# Editing a nanobody against phosphatidylethanolamine-binding protein 1

Target, phosphatidylethanolamine-binding protein 1 from Pancrustacea: MPNIHWNPVVGNYYTLMMVDPDAPSRSDPKFREWRHWLVGNIPGSDASQGETLTAYAGSTPPKGTGLHRYVLLVYKQPGKLTFDEPTLSSTSGKGRGNFSAKKFAAKYKLDLIAGNFFQAQS

Starting nanobody, numbered sequentially along the chain: QVQLQESGGGLVQAGGSLRLSCTYSGQYSTDYYLGWFRQAPGKERETVATINRFEPETQYADAVKGRFTISRDNAKDTVYLEMNSLKPEDTAVYYCASLDLLSEGGEFDNWGQGTQVTVSS

This is the structural model for those sequences.
Amino acid sequence: MPNIHWNPVVGNYYTLMMVDPDAPSRSDPKFREWRHWLVGNIPGSDASQGETLTAYAGSTPPKGTGLHRYVLLVYKQPGKLTFDEPTLSSTSGKGRGNFSAKKFAAKYKLDLIAGNFFQAQS
Amino acid sequence: QVQLQESGGGLVQAGGSLRLSCTYSGQYSTDYYLGWFRQAPGKERETVATINRFEPETQYADAVKGRFTISRDNAKDTVYLEMNSLKPEDTAVYYCASLDLLSEGGEFDNWGQGTQVTVSS
């Protein structure tokens, strides 16, 4: 699983996501953003202690689609949340495309506190 | 969409100082870098300085190293450019810009309106 660091505050909850804005390719990103991982209600800095909404799917982009960004975002939540999102399994791409990190953050009033990215191609 | 607004430009004598400010407003932004750029008449816009929103990482154009300092105050949603030892060649319109982690193409694509800095000899 990819690394991202933040400084948690006791009593706060965090949302971590990984998205690919270059799906299916950077030159024609018609499925941006592709949701690779989404975990809410993280009580510290360990995502395994949170509520997984989108199971982690590895950063192995399709052959011939060029370089993809894999963007990691950590948000501070306004408190513990109830998410009304479907749970997405690691074995299916259904429901992962056309995600909007911005709209998701607006819906749950999330405050971005950390970000990073890496790139990959196959 | 993040909105960027520059202030602090003006007329100053060579050797003088100015401080530019850029407020950024917009909910749920994924901006990763903020920066100052400048454009003199008849020239292409060039990078002056950039700063990482999350990490203590800055970069400067060679022409301004040691004279200009970029900084940020995330609590106030503001980025600053402290300009010291100003020279006539620093005369330009100065723009604040941001690079969103999720931007199409991965480039600075959000720009303020600019503030004029004029350095007289």

Every structure and effect reported here comes from computational prediction rather than measurement.

## Round 1: Tyr28→Ser + Ser29→Ile + Phe54→Ser

Problem: How would these three nanobody edits change the interaction with the target?

Solution: They are predicted to weaken it, so the starting design remains the reference, the best so far. Tyr28 in CDR1 lies against target Ala105, Ala106, Lys109 and Leu110, Ser29 grazes target Leu112, and Phe54 in CDR2 covers the target's Leu112–Gly115 strand. The variant cannot be placed reliably. Losing two rings probably costs hydrophobic packing, but the edits' effects cannot be separated.

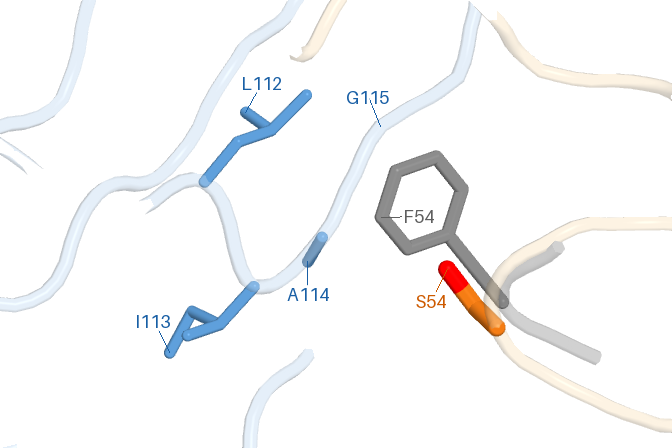
Phe54→Ser overlaid on the earlier pose, with the old side chain gray, the new one orange and target Leu112–Gly115 blue. Here and below, any dashes link polar atoms that lie close in one sampled model; the text counts only contacts that most of the models share.

## Round 2: Leu102→Lys

Problem: Does Leu102→Lys make the nanobody a weaker binder?

Solution: Yes, weaker in the prediction. Leu102 in CDR3 nestles against target Pro21, Glu33 and Val71, with a backbone hydrogen bond to Arg32. Lysine yields no dependable pose, plausibly because its charge is costly to bury there.

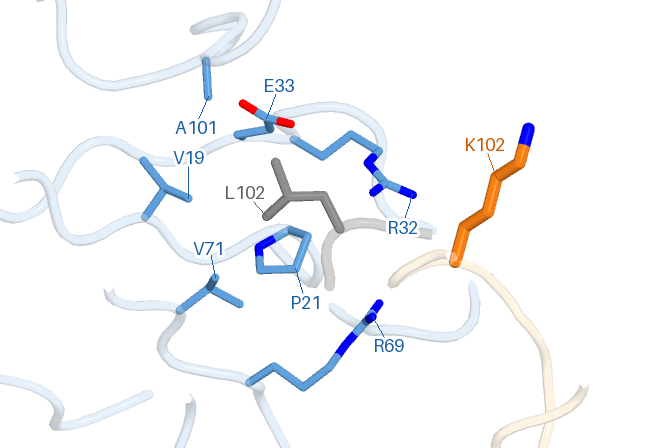
Leu102→Lys overlaid on the earlier pose, near target Pro21, Arg32, Glu33 and Val71.

## Round 3: Ser103→Thr

Problem: Suppose someone swaps in Ser103→Thr. Is that an upgrade for binding?

Solution: No, a predicted downgrade. Ser103 in CDR3 makes a backbone hydrogen bond to target Arg69. Threonine's branching might strain the loop, but the variant's placement is too uncertain to tell.

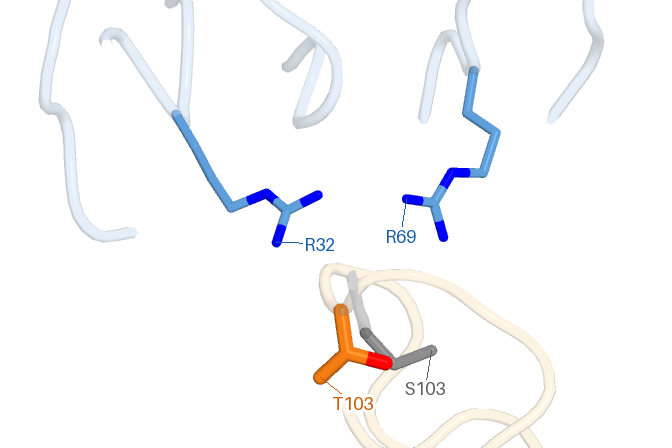
Ser103→Thr beside target Arg32 and Arg69.

## Round 4: Gly105→Phe

Problem: How would Gly105→Phe change the interaction?

Solution: It is predicted to strengthen it, and this design becomes the reference. Glycine in CDR3 only brushes target Arg69, whereas phenylalanine meets Arg26, Arg69 and Gln119. Aromatic rings can lie flat against arginine side chains, which may explain the gain. Elsewhere, Ser29 gains a backbone hydrogen bond to target Tyr75 and Leu102 reaches target Val19, while Tyr28 loses much of its packing.

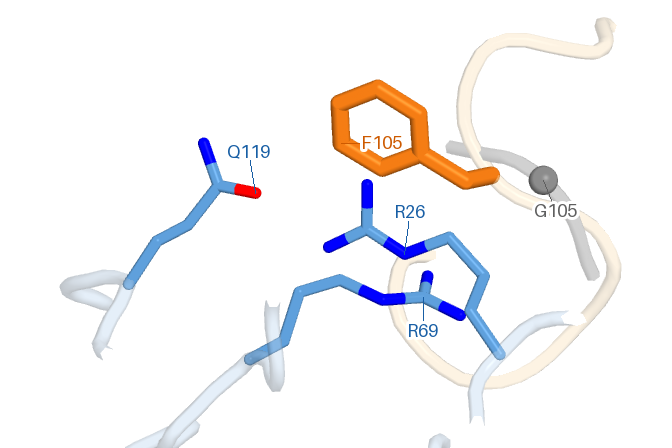
Gly105→Phe with target Arg26, Arg69 and Gln119.

## Round 5: Ser103→Tyr

Problem: Can you tell whether Ser103→Tyr makes a weaker binder?

Solution: Yes, a far weaker one, as modelled. Serine's backbone bonds to target Arg69, but with tyrosine no trustworthy pose emerges. A rigid ring may fit poorly here, though the contacts do not establish that.

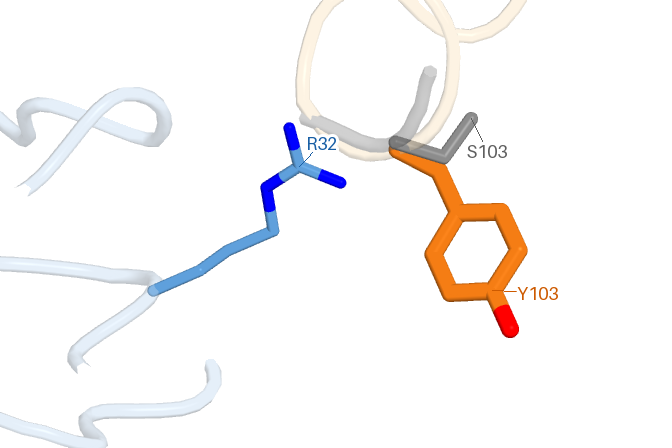
Ser103→Tyr beside target Arg32.

## Round 6: Phe54→Tyr

Problem: Suppose Phe54→Tyr is swapped in. Is that an upgrade?

Solution: No, a large predicted downgrade. Phe54 rests on target Leu112, Ile113, Ala114 and Gly115, and the variant has no reliable placement. Tyrosine adds only a hydroxyl, suggesting that this nonpolar patch offers it too little room or no bonding partner.

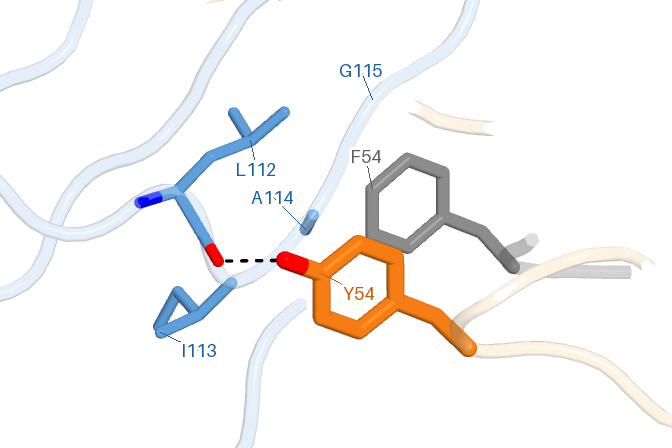
Phe54→Tyr against target Leu112–Gly115.

## Round 7: Phe105→Arg

Problem: What would Phe105→Arg do to the interaction?

Solution: It is expected to weaken it. The ring's neighbours are target Arg26, Arg69 and Gln119, so another positive charge is probably repelled. The variant's own contacts remain uncertain.

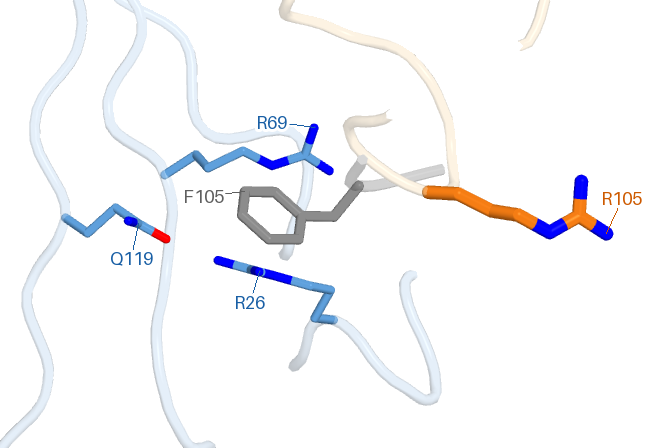
Phe105→Arg with target Arg26, Arg69 and Gln119.

## Round 8: Ser29→Tyr + Ser103→Leu

Problem: Does this pair make the nanobody a weaker binder?

Solution: Not weaker; predicted to be stronger, in fact, and both edits enter the reference. Tyr29 keeps the backbone bond to target Tyr75 and shifts its packing from that residue to the target helix at Lys102, Ala105 and Ala106. Leu103 loses serine's bond to target Arg69 and merely skims it.

Nanobody Gln27 and Tyr28 gain hydrogen bonds to target Lys109 and Asp111, respectively. Meanwhile, nanobody Asp100 loses its salt bridge to target Lys102, and Phe105 leaves target Arg26 and Arg69. The CDR1 gains may outweigh these losses, but neither edit can be credited alone.

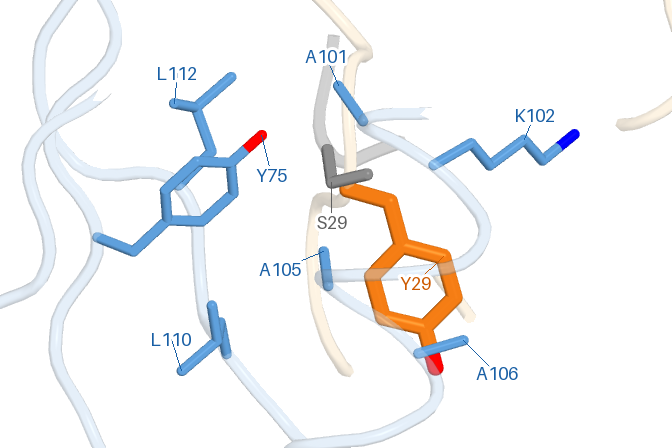
Ser29→Tyr near target Tyr75, Lys102, Ala105 and Ala106.

## Round 9: Asp31→Leu

Problem: Suppose someone introduces Asp31→Leu. Would binding be upgraded?

Solution: No, the computed result is a downgrade. Both side chains at this CDR1 position scarcely reach target Leu112, so the effect seems indirect. Gln27 and Tyr28 lose their new hydrogen bonds, which may matter more than the return of Asp100's salt bridge and some added packing by Tyr32 and Phe105.

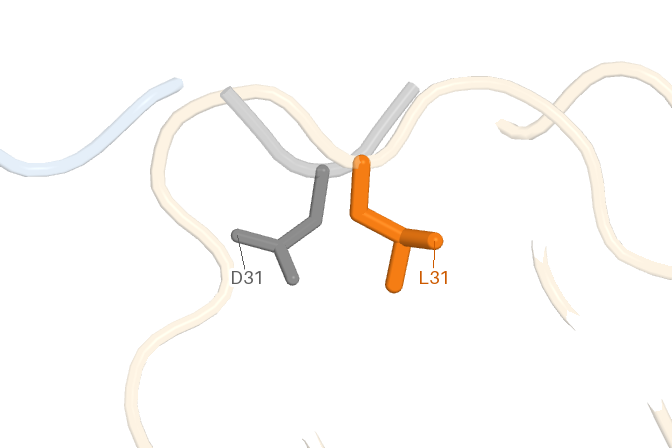
Asp31→Leu, with no target residue near enough to draw.

## Round 10: Tyr29→Ser + Thr30→Pro + Asp31→Leu

Problem: How would these three CDR1 edits alter the interaction?

Solution: They are predicted to strengthen it, and all three are carried forward. Position 29 gives up its helix packing and its bond to target Tyr75. Pro30 sits on target Leu73, whereas threonine touches Ala101 and Lys102, and Leu31 makes no lasting contact. Tyr28 returns to target Ala105, Ala106 and Lys109 as the hydrogen bonds from Gln27 and Tyr28 disappear.

Proline may stiffen the loop in a useful shape, though it is never tested alone. Asp31→Leu, unfavorable by itself, can evidently belong to a favorable combination.

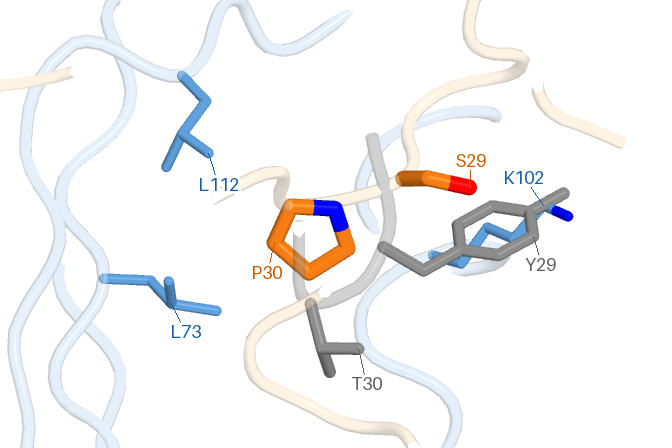
Tyr29→Ser + Thr30→Pro near target Leu73, Lys102 and Leu112, with the old binder overlaid on the new pose.

## Round 11: Tyr32→Gly

Problem: Might Tyr32→Gly make this a weaker binder?

Solution: No, it is modelled as stronger and becomes the reference. Tyr32 in CDR1 hydrogen-bonds to target Asn116 and lies against Asn116 and Phe117. Glycine keeps none of this, and nanobody Leu101 also loses target Phe117. The contacts do not explain the gain.

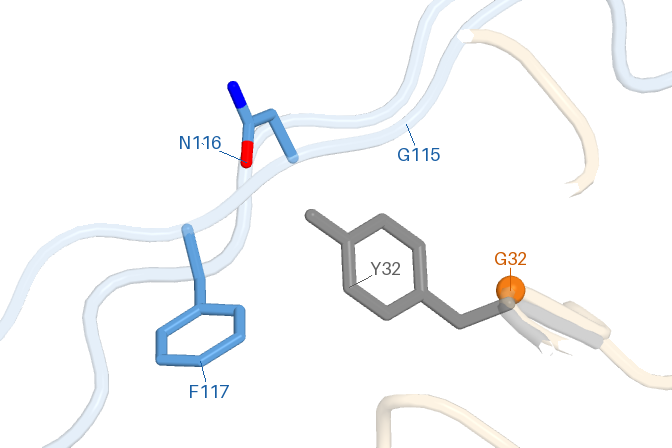
Tyr32→Gly beside target Gly115, Asn116 and Phe117.

## Round 12: Phe54→Gln

Problem: Suppose Phe54→Gln goes in. Is that an upgrade?

Solution: No, a steep predicted downgrade, with no convincing pose. A polar amide is probably a poor substitute for the ring covering target Leu112–Gly115.

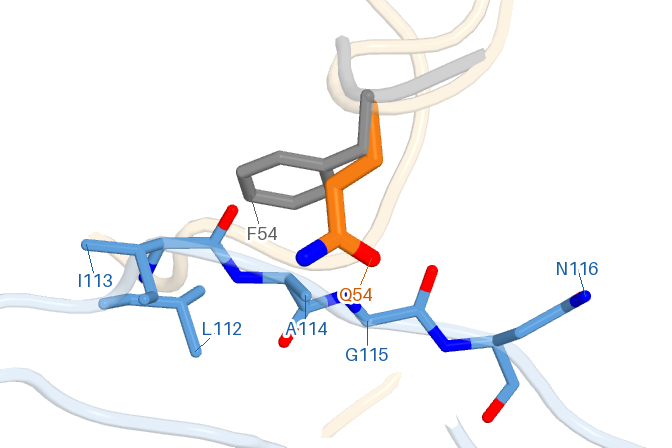
Phe54→Gln overlaid on the earlier pose, along target Leu112–Asn116.

## Round 13: Phe105→Gly

Problem: How would Phe105→Gly affect the interaction?

Solution: It is predicted to weaken it greatly. In the current reference, Phe105 contacts target Arg26, Arg69, Phe117 and Gln119. Glycine hardly reaches Arg69, and Leu102 loses its backbone bond to target Arg32. This reversal of round 4 suggests that the ring both supplies packing and steadies CDR3.

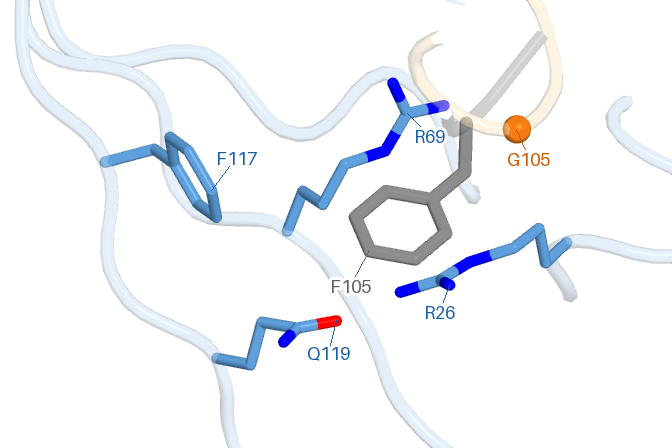
Phe105→Gly with target Arg26, Arg69, Phe117 and Gln119.

## Round 14: Phe54→Met

Problem: Is the nanobody a weaker binder with Phe54→Met?

Solution: Yes, far weaker by prediction. Phenylalanine's seat on target Leu112–Gly115 gives way to an uncertain pose. Methionine is hydrophobic but flexible, so the strand seems to need the ring's shape as well.

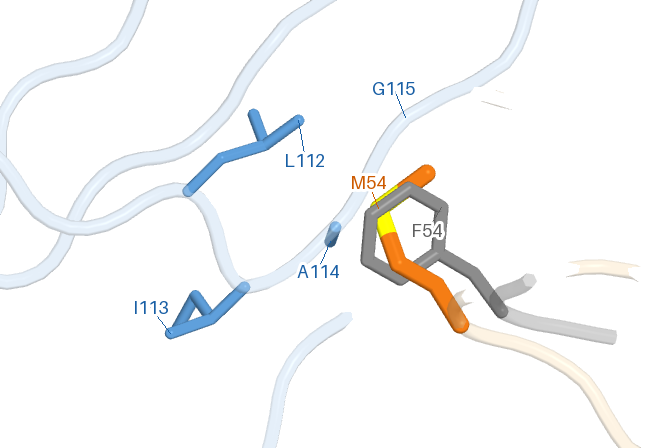
Phe54→Met against target Leu112–Gly115.

## Round 15: Tyr28→Gln + Pro30→Leu + Phe54→Leu

Problem: Suppose all three are swapped in. Would that upgrade binding?

Solution: No, a large computed downgrade, without a credible pose. The edits replace Tyr28 on target Ala105, Ala106 and Lys109, Pro30 on target Leu73, and Phe54 on the target strand. Losing Phe54 could be enough, but its share is not isolated.

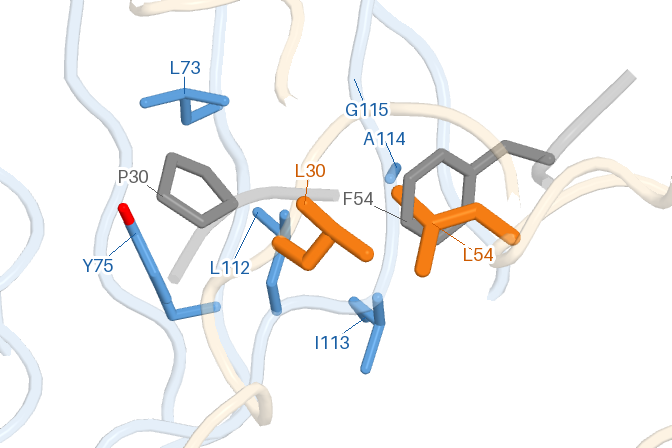
Phe54→Leu + Pro30→Leu near target Leu73, Tyr75 and Leu112–Gly115.

## Round 16: Phe54→Arg + Leu102→Ile

Problem: How would this pair change the interaction?

Solution: It is expected to weaken it sharply, so the reference stands. The variant cannot be positioned with confidence. Arginine would bring charge to the nonpolar patch at target Leu112–Gly115, and isoleucine's different branching may disturb leucine's fit against target Val19, Pro21, Glu33 and Val71. Either or both could be responsible.

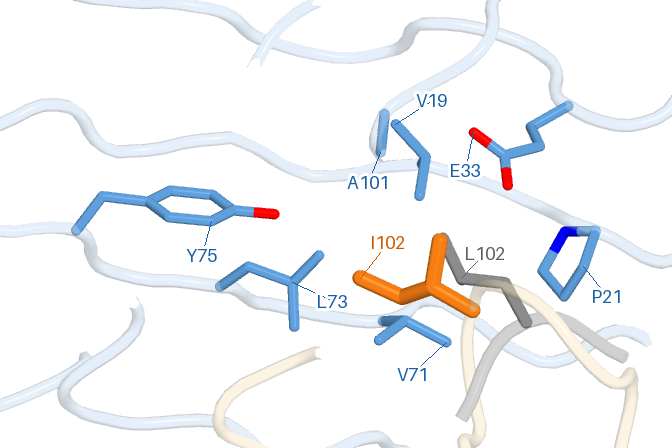
Leu102→Ile overlaid on the earlier pose, near target Val19, Pro21, Glu33 and Val71.

## Final design: Thr30→Pro + Asp31→Leu + Tyr32→Gly + Ser103→Leu + Gly105→Phe

The best design comes from round 11. Its interface is confidently modelled, and its predicted binding is far better than the start's.

Final sequence: QVQLQESGGGLVQAGGSLRLSCTYSGQYSPLGYLGWFRQAPGKERETVATINRFEPETQYADAVKGRFTISRDNAKDTVYLEMNSLKPEDTAVYYCASLDLLLEFGEFDNWGQGTQVTVSS

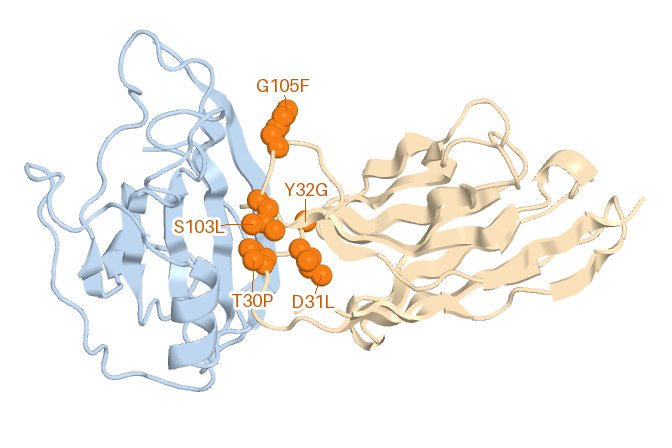
The final complex, with the target pale blue, the binder pale orange and side chains that differ from the start as orange spheres.

## What this target wants

The predictions favor phenylalanine at nanobody position 54, over target Leu112–Gly115, and at 105, against target Arg26, Arg69, Phe117 and Gln119. In CDR3, hydrophobic Leu101 and Leu102 gather around target Val71, backbone hydrogen bonds reach target Arg32 and Arg69, and Glu104 forms a salt bridge with Arg32. The favored CDR1 places Tyr28 on the target helix and Pro30 on target Leu73, with glycine at 32.

The predictions argue against replacing Phe54, even with tyrosine or methionine, against positive charge at 102 or 105, and against removing the ring at 105. At 103, serine and leucine both appear in favored designs, while threonine and tyrosine are best avoided.